# A nanobody interface with a Bacteroidales Mor domain-containing protein

## The starting design

The target is a Mor transcription activator domain-containing protein from Bacteroidales, possibly represented here by a single domain. The binder is a 116-residue nanobody (VHH), numbered sequentially along its chain. All structures and changes in binding described here are predictions rather than measurements.

Target sequence: MKVHEILAFNKELLEKLYSAGLNTSDFLHVDLYNEYARLKRDGLKKAYIVSFLSDQYSMSERKVYQVISKMERSV

Starting design: EVQLVESGGGQVETGGSLRLSCQASGSIYRIRFMAWFRQRPGKEREFVATITTASGRTTYGSSVKGRFTISRDNAKSTVYLQMNSLKPEDTAVYYCYADQEYGSSWGQGTQVTVSS

The two are predicted to dock like this:
């Protein structure tokens, strides 16, 4: 499949992501968010969960907070 | 699967000390951190303390910080909760918790009763 074909086939979706300020690479953070949600449901403190996920995903804590905030946005 | 067995609960006077133990068995190499929670009478379960298996990093609930210490013995796959300066408000069932990539495991709990 050529680049112009995959972009054309998905144009409407890509326009919605673009207007919402989302990048396609944001899908890479869904697993991190699902772990956050599970640990929060189990009763762990947000600060601890962020520190733990920072180590597990080799990300700064600032980045982990940003990911969580972005995943919780309504579009 | 991971099984967790708590021990060391009991009755103690205000100001006393108690040490809880939690021994993990089964797929223990998949455990990423262990924790203690407690459920006080008529209250929801609340976080007490946690320790990571890799770095040994610890975090405490505000009501127990400075009085309780979580520690781990890697050779025995056992986590401890040293509880000092106990208060009647610490009366609860204490639960051991283990996190692993595919979910979590809970112990059956051990009762701690702090009398006046």
């Amino acid at each position: 499949m050529k680049v112009h074909e995959i972009l054309a086939f998905n144009k409407e979706l890509l326009e919605k992501l673009y207007s919402a300020g989302l990048n396609t690479s944001d899908f890479l953070h869904v697993d991190l968010y699902n772990e956050y949600a599970r640990l929060k449901r189990d009763g762990l403190k947000k600060a601890y969960i962020v520190s733990f996920l920072s180590d597990q995903y080799s990300m700064s804590e600032r980045k982990v907070y940003q990911v969580i905030s972005k995943m919780e946005r309504s579009v | 699967e991971v099984q967790l067995v708590e021990s060391g609960g009991g009755q103690v006077e205000t100001g006393g000390s108690l040490r809880l133990s939690c021994q993990a068995s089964g797929s223990i190499y998949r455990i990423r951190f262990m924790a203690w929670f407690r459920q006080r009478p008529g209250k929801e379960r609340e976080f007490v303390a946690t320790i990571t298996t890799a770095s040994g990093r610890t975090t405490y609930g505000s009501s127990v910080k400075g009085r309780f210490t979580i520690s781990r013995d890697n050779a025995k796959s056992t986590v401890y909760l040293q509880m000092n300066s106990l208060k009647p408000e610490d009366t609860a069932v204490y639960y051991c918790y283990a996190d692993q990539e595919y979910g979590s495991s809970w112990g059956q709990g051990t009762q701690v009763t702090v009398s006046s």

The nanobody covers two target helices and the loop between them. Its Phe33, in CDR1, lies against a hydrophobic patch formed by target Leu39, Leu44, Tyr48 and Phe52. Framework residues Phe37 and Phe47 meet the loop at Leu44, while Thr50 and Thr59 of CDR2 rest on target Tyr48.

Around this patch, binder Arg32, Arg57 and Asp99 form salt bridges with target Glu35, Asp55 and Arg38, respectively. Tyr97 and Ser104 of CDR3 both hydrogen-bond to target Asp42.

Each step mutates the working design, the best one so far, and is judged against it. Mutated residues always belong to the binder.

## Contacts around target Glu35, Arg38 and Asp42

In step 1, Arg32 to Asn in CDR1 renders the binder less potent in the prediction. The arginine pairs with target Glu35 and lies against Phe52, although it is also near the like-charged Arg38. The variant cannot be placed reliably on the target, but a short, neutral asparagine would give up both the salt bridge and much of the reach.

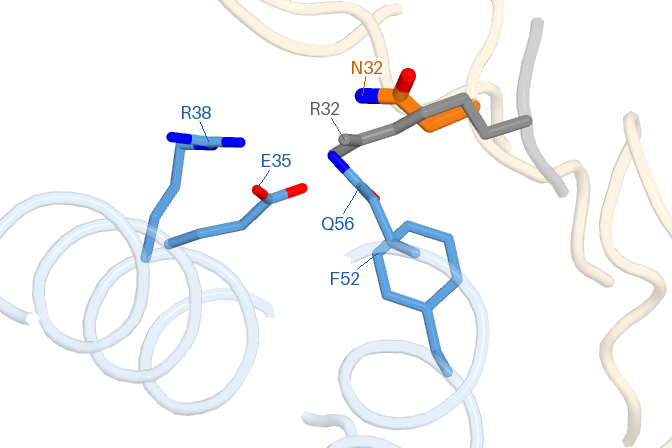
Arg32 to Asn near target Glu35, Arg38, Phe52 and Gln56, with the old side chain gray, the new one orange and target residues blue. Here and below, any dashes link polar atoms that lie close in one sampled model; only those that persist from model to model count as bonds in the text.

Step 2 modifies the binder through Thr50 to Arg in CDR2 and Asp99 to Leu in CDR3, and its predicted affinity falls. Thr50 rests on target Tyr48, and Asp99 pairs with Arg38. The new arrangement is uncertain. A long, charged arginine may crowd the tyrosine, and leucine offers Arg38 no polar partner, but the two effects cannot be separated.

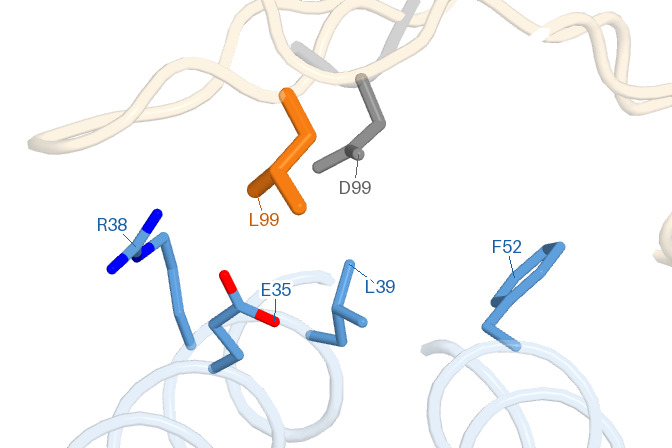
Asp99 to Leu near target Glu35, Arg38, Leu39 and Phe52.

Incorporating Tyr97 to Phe in step 3 is expected to reduce affinity. This CDR3 tyrosine contacts target Asp42 and Leu44 and hydrogen-bonds to the aspartate. Although no dependable pose emerges, the mutation removes only the hydroxyl, which suggests that the hydrogen bond matters.

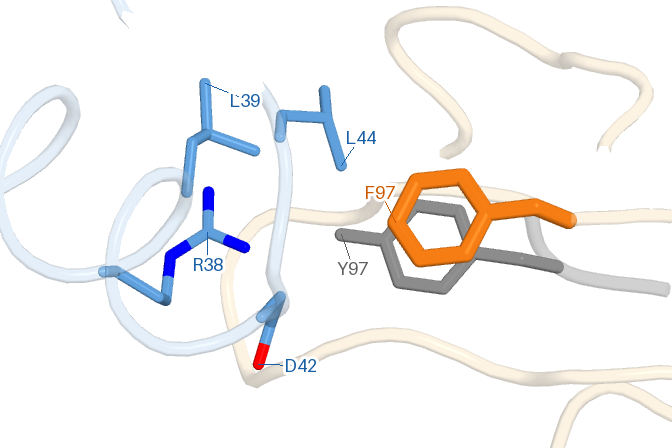
Tyr97 to Phe near target Arg38, Leu39, Asp42 and Leu44.

Following Tyr97 to Leu and Asp99 to Ile in step 4, the target is predicted to be bound far worse than by the working design. The variant's contacts are unresolved. Neither aliphatic side chain can replace the polar links to target Asp42 and Arg38, so both charges may be left poorly satisfied.

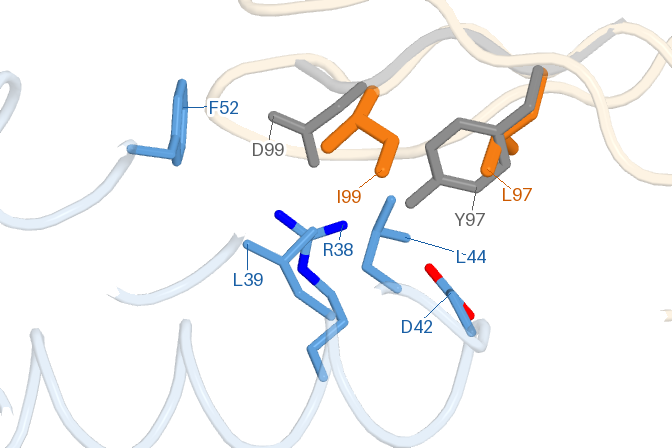
Tyr97 to Leu and Asp99 to Ile, overlaid on the earlier pose near target Arg38, Leu39, Asp42 and Leu44.

Should the binder carry Arg32 to Val, as in step 5, its computed affinity falls sharply. The modelled placement is unreliable, but valine cannot pair with target Glu35 and is probably too short to cover Phe52 as arginine does. The starting sequence remains the working design.

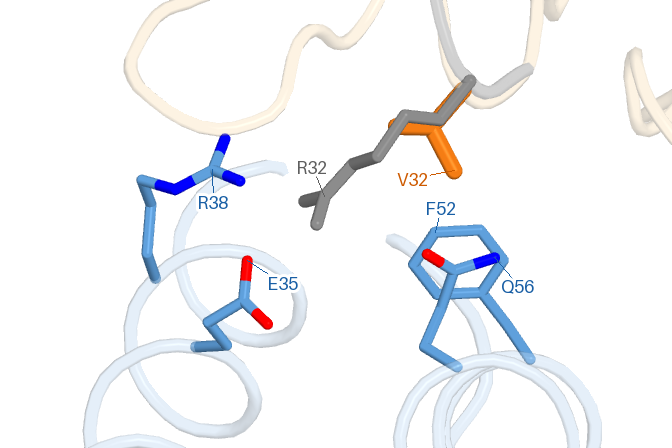
Arg32 to Val, overlaid on the earlier pose near target Glu35, Arg38, Phe52 and Gln56.

## The hydrophobic patch and its polar rim

In step 6, Phe33 to Ile renders the binder more potent in the prediction. Isoleucine keeps the phenylalanine's contacts with target Leu39, Leu44, Tyr48 and Phe52. Meanwhile, binder Thr52 in CDR2 gains backbone and side-chain hydrogen bonds to Tyr48 and a contact with Phe52. The smaller hydrophobic residue may let CDR2 settle closer to the target. Ile33 is carried forward.

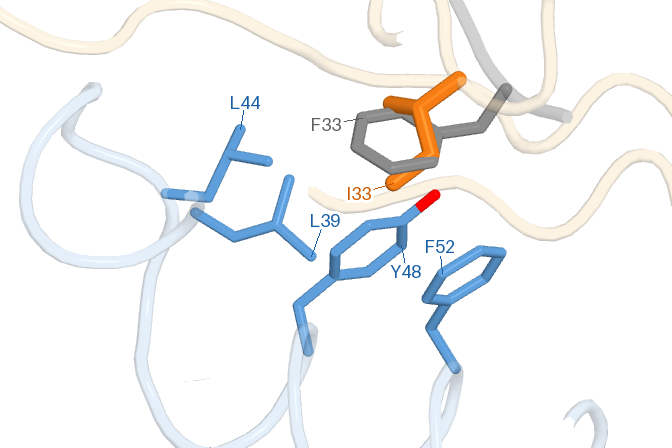
Phe33 to Ile near target Leu39, Leu44, Tyr48 and Phe52.

Step 7 introduces Thr52 to Ala and Tyr97 to Asn, and predicted affinity drops steeply. No trustworthy pose results. Alanine lacks the hydroxyl with which Thr52 bonds to target Tyr48, while asparagine, though polar, may not reach Asp42 from position 97. Either mutation could be responsible.

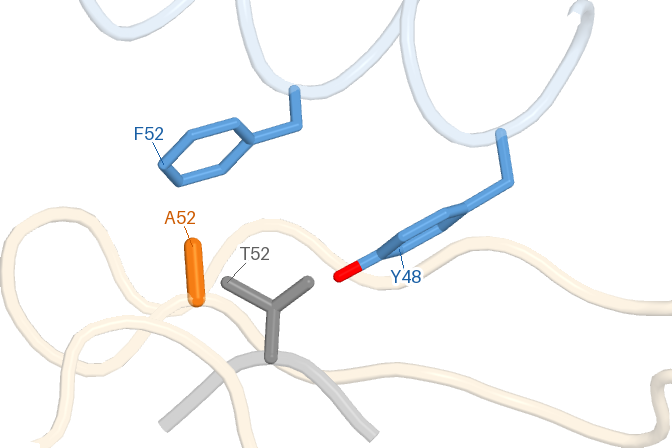
Thr52 to Ala near target Tyr48 and Phe52.

Incorporating Arg32 to Glu in step 8 is expected to reduce affinity greatly. The position of the glutamate is uncertain. Reversing the charge could relieve repulsion from target Arg38, but it would also set an acid against Glu35 in place of a salt bridge, apparently a poor exchange.

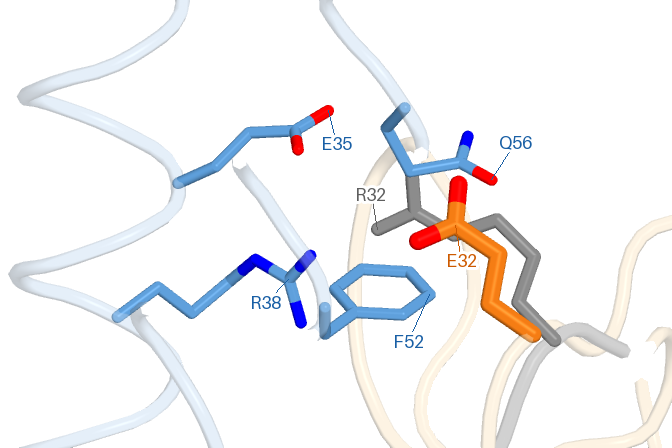
Arg32 to Glu, overlaid on the earlier pose near target Glu35, Arg38, Phe52 and Gln56.

Following Ile33 to Tyr in step 9, modelled binding is much weaker than for the working design. The variant has no well-defined placement. Tyrosine would return a bulky ring to the patch between target Leu39, Leu44, Tyr48 and Phe52 and add a hydroxyl. Together with step 6, this suggests that a compact, nonpolar side chain fits best.

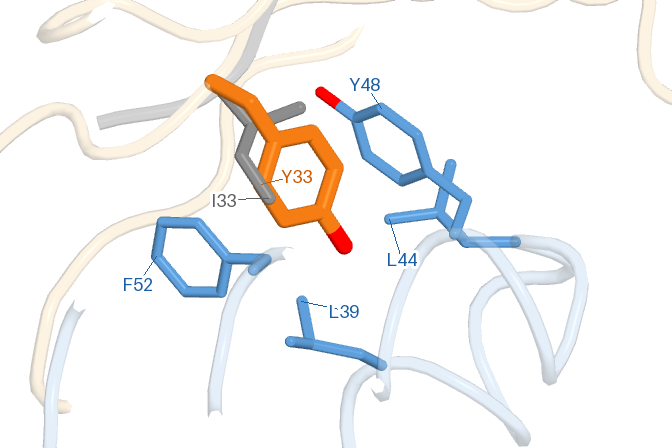
Ile33 to Tyr, overlaid on the earlier pose near target Leu39, Leu44, Tyr48 and Phe52.

With Ser104 to Asp in step 10, the binder's predicted affinity falls steeply. The CDR3 serine hydrogen-bonds to target Asp42. The new contacts cannot be assigned with confidence, but replacing a hydroxyl with a carboxylate would probably turn that attraction into repulsion.

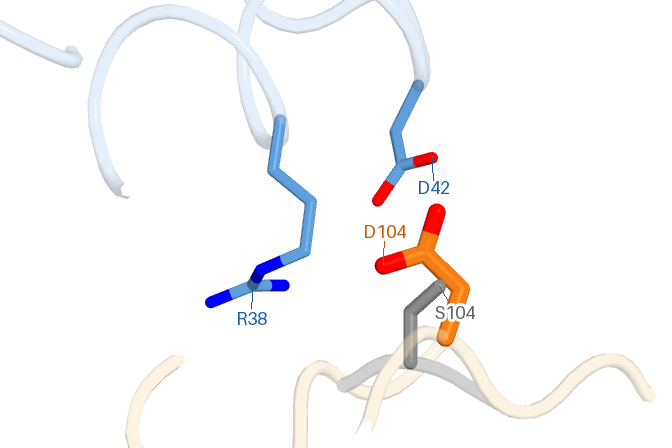
Ser104 to Asp, overlaid on the earlier pose near target Arg38 and Asp42.

In step 11, Arg32 to Lys renders the binder less potent in the prediction, again without a secure pose. Lysine keeps the positive charge, so charge alone seems insufficient. Arginine's longer reach and flat guanidinium group may be what allow it to engage target Glu35 and Phe52 together.

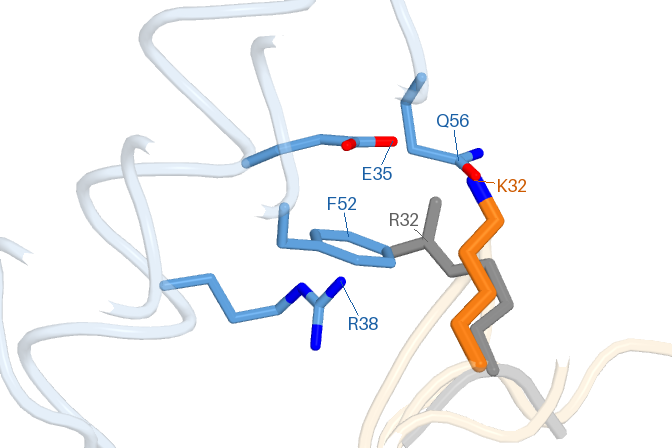
Arg32 to Lys, overlaid on the earlier pose near target Glu35, Arg38, Phe52 and Gln56.

## The CDR3 loop beside target Arg38

Step 12 modifies the binder through Gly103 to Ser, and its computed affinity holds steady. Both residues hydrogen-bond to target Arg38 through the backbone, and the added hydroxyl finds no partner on the target. The working design keeps glycine.

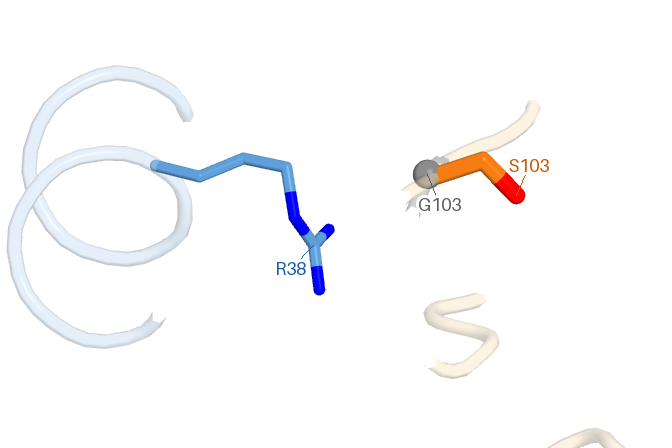
Gly103 to Ser near target Arg38.

Incorporating Tyr102 to Gly in step 13 is not expected to alter affinity appreciably. Tyrosine and glycine alike only graze target Arg38, so the ring seems to contribute little in this pose. The mutation is not retained.

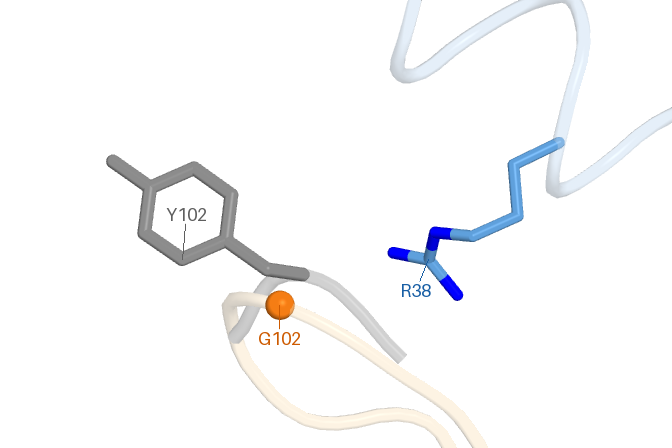
Tyr102 to Gly near target Arg38.

Following Gly103 to Ala in step 14, the target is predicted to be bound about as well as by the working design. The backbone bond to target Arg38 again persists, suggesting that it does not depend on glycine's flexibility. The working design is unchanged.

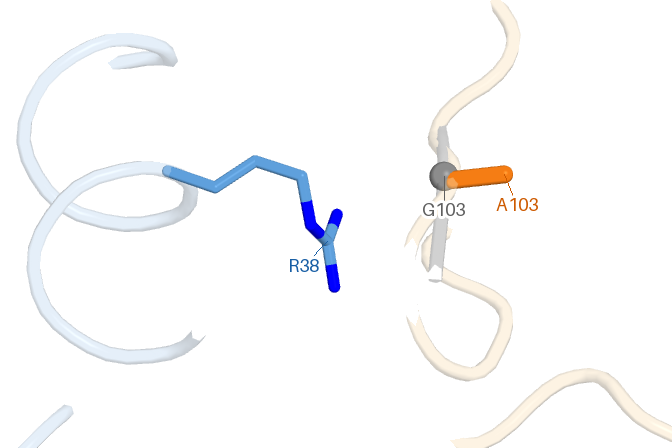
Gly103 to Ala near target Arg38.

Should the binder carry Arg32 to Gln and Gly103 to Tyr, as in step 15, its modelled affinity falls. How this variant sits is unclear. Glutamine cannot form the salt bridge to target Glu35, and the result matches the other replacements of Arg32. Any effect of the large ring near target Arg38 remains unresolved.

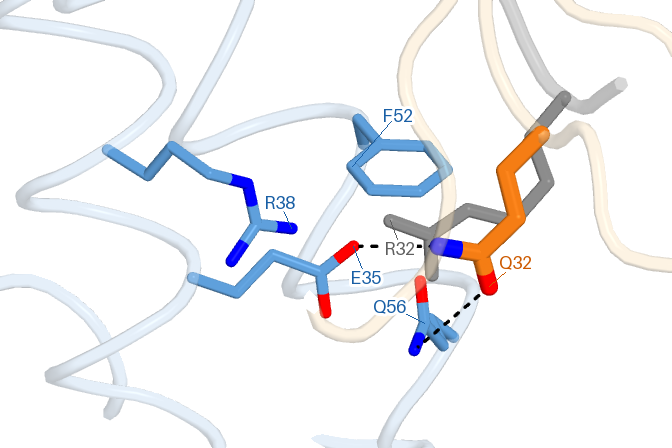
Arg32 to Gln near target Glu35, Arg38, Phe52 and Gln56.

## The CDR2 and CDR3 edges

In step 16, Thr59 to Asp renders the binder more potent in the prediction. Threonine contacts only target Tyr48, whereas aspartate keeps that contact and also lies against Lys45 in the target loop, forming a salt bridge that plausibly explains the gain. Neighbouring contacts shift as well. Binder Arg57 gains a backbone hydrogen bond to Tyr48, while Ile33 loses touch with that residue. Binder Thr52 now rests on Tyr48 but gives up its side-chain hydrogen bond and its contact with Phe52. Asp59 joins the working design.

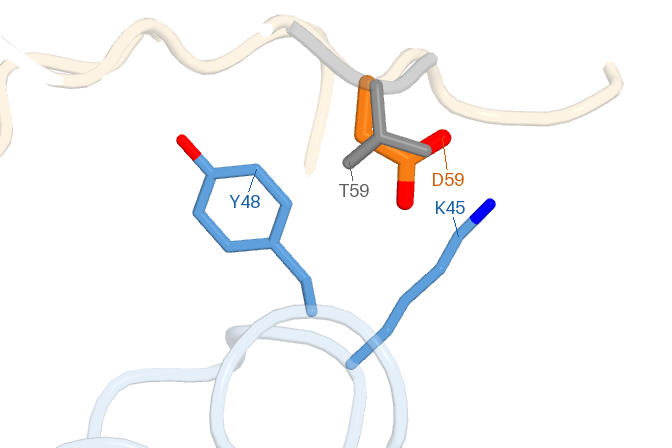
Thr59 to Asp near target Lys45 and Tyr48.

Step 17 combines Asp99 to Ser with Gly103 to Gln, and predicted affinity rises. Position 99 trades its salt bridge with target Arg38 for a hydrogen bond and no longer touches Leu39, while Gln103 preserves the backbone bond to Arg38. Binder Arg32 is no longer close to the like-charged Arg38 and now lies against Glu35 and Gln56, and binder Thr50 gains target Leu44. This rearrangement may outweigh the lost salt bridge, though neither mutation can be credited alone. Both are carried forward.

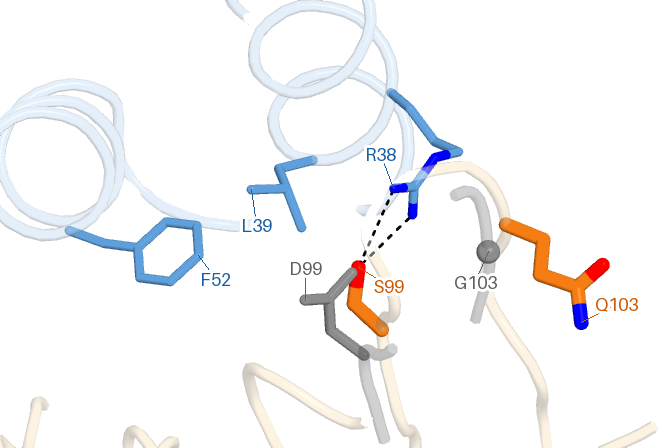
Asp99 to Ser and Gly103 to Gln near target Arg38, Leu39 and Phe52.

Incorporating Arg57 to Lys and Tyr97 to Asp in step 18 is expected to reduce affinity greatly. In CDR2, lysine keeps hydrogen bonds to target Tyr48 and Ser51, but loses the arginine's salt bridge to Asp55, its bond to the Ser51 backbone and its packing against Tyr48. Asp97 replaces a hydrogen bond to target Asp42 with a nearby like charge. Binder Phe47 and Thr50 also lose target Leu44, and Ser99 loses its bond to Arg38. Both mutations probably contribute, in unknown proportions.

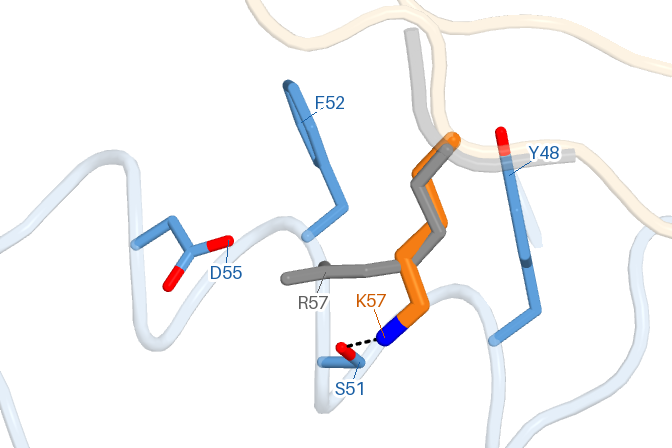
Arg57 to Lys near target Tyr48, Ser51, Phe52 and Asp55.

Following Glu101 to Arg in step 19, computed binding is about the same as for the working design. This CDR3 mutation converts a like-charge approach to target Asp31 into a salt bridge and keeps the backbone bond to Arg38. The contacts do not explain why no gain follows, and Glu101 stays.

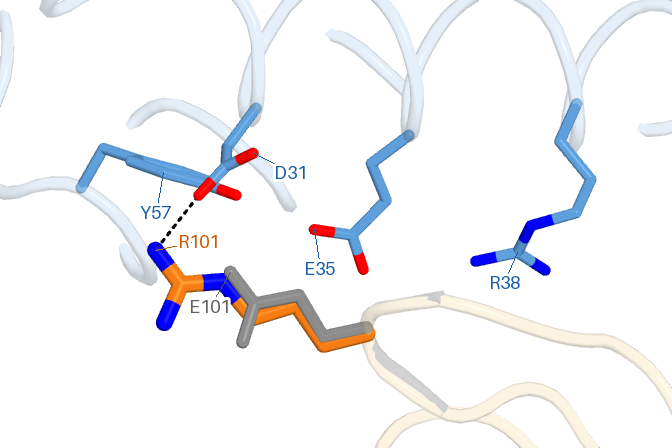
Glu101 to Arg near target Asp31, Glu35, Arg38 and Tyr57.

## The final design and the target's preferences

The best design is that of step 17, carrying Phe33 to Ile, Thr59 to Asp, Asp99 to Ser and Gly103 to Gln. It is predicted to bind far better than the starting design, with moderate confidence in the modelled interface.

Final design: EVQLVESGGGQVETGGSLRLSCQASGSIYRIRIMAWFRQRPGKEREFVATITTASGRTDYGSSVKGRFTISRDNAKSTVYLQMNSLKPEDTAVYYCYASQEYQSSWGQGTQVTVSS

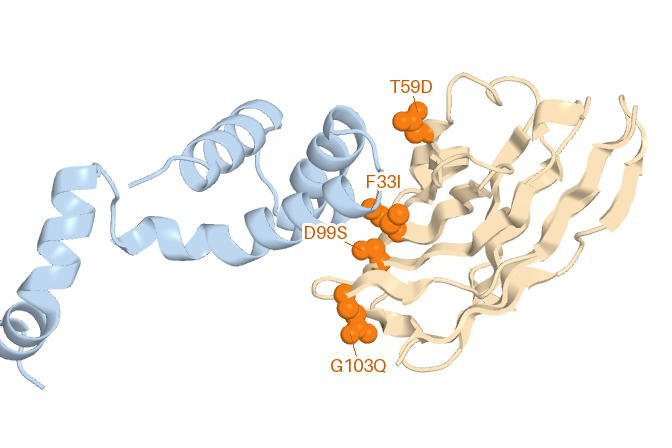
The whole final complex, with the target pale blue, the binder pale orange and side chains that differ from the start as orange spheres.

At the centre, the predictions favor a compact hydrophobic residue, isoleucine, at binder position 33 against target Leu39, Leu44 and Phe52. Binder Phe37, Phe47 and Thr50 complete the cover of Leu44. Around this core they favor arginine at position 32 for target Glu35 and Phe52, an acid at 59 for Lys45, and the hydroxyls of Tyr97 and Ser104 for Asp42. Binder Thr52 against target Tyr48 and Arg57 against Ser51 and Asp55 also appear worth keeping, although each was changed only alongside Tyr97.

Target Arg38 is held largely by the CDR3 backbone, together with Ser99 and Ser104, and does not seem to require a salt bridge. Binder positions 101 to 103 tolerate the single mutations tried. The predictions disfavor an aromatic ring at position 33, any tested replacement of Arg32, loss of the Tyr97 hydroxyl, and acidic side chains facing target Glu35 or Asp42.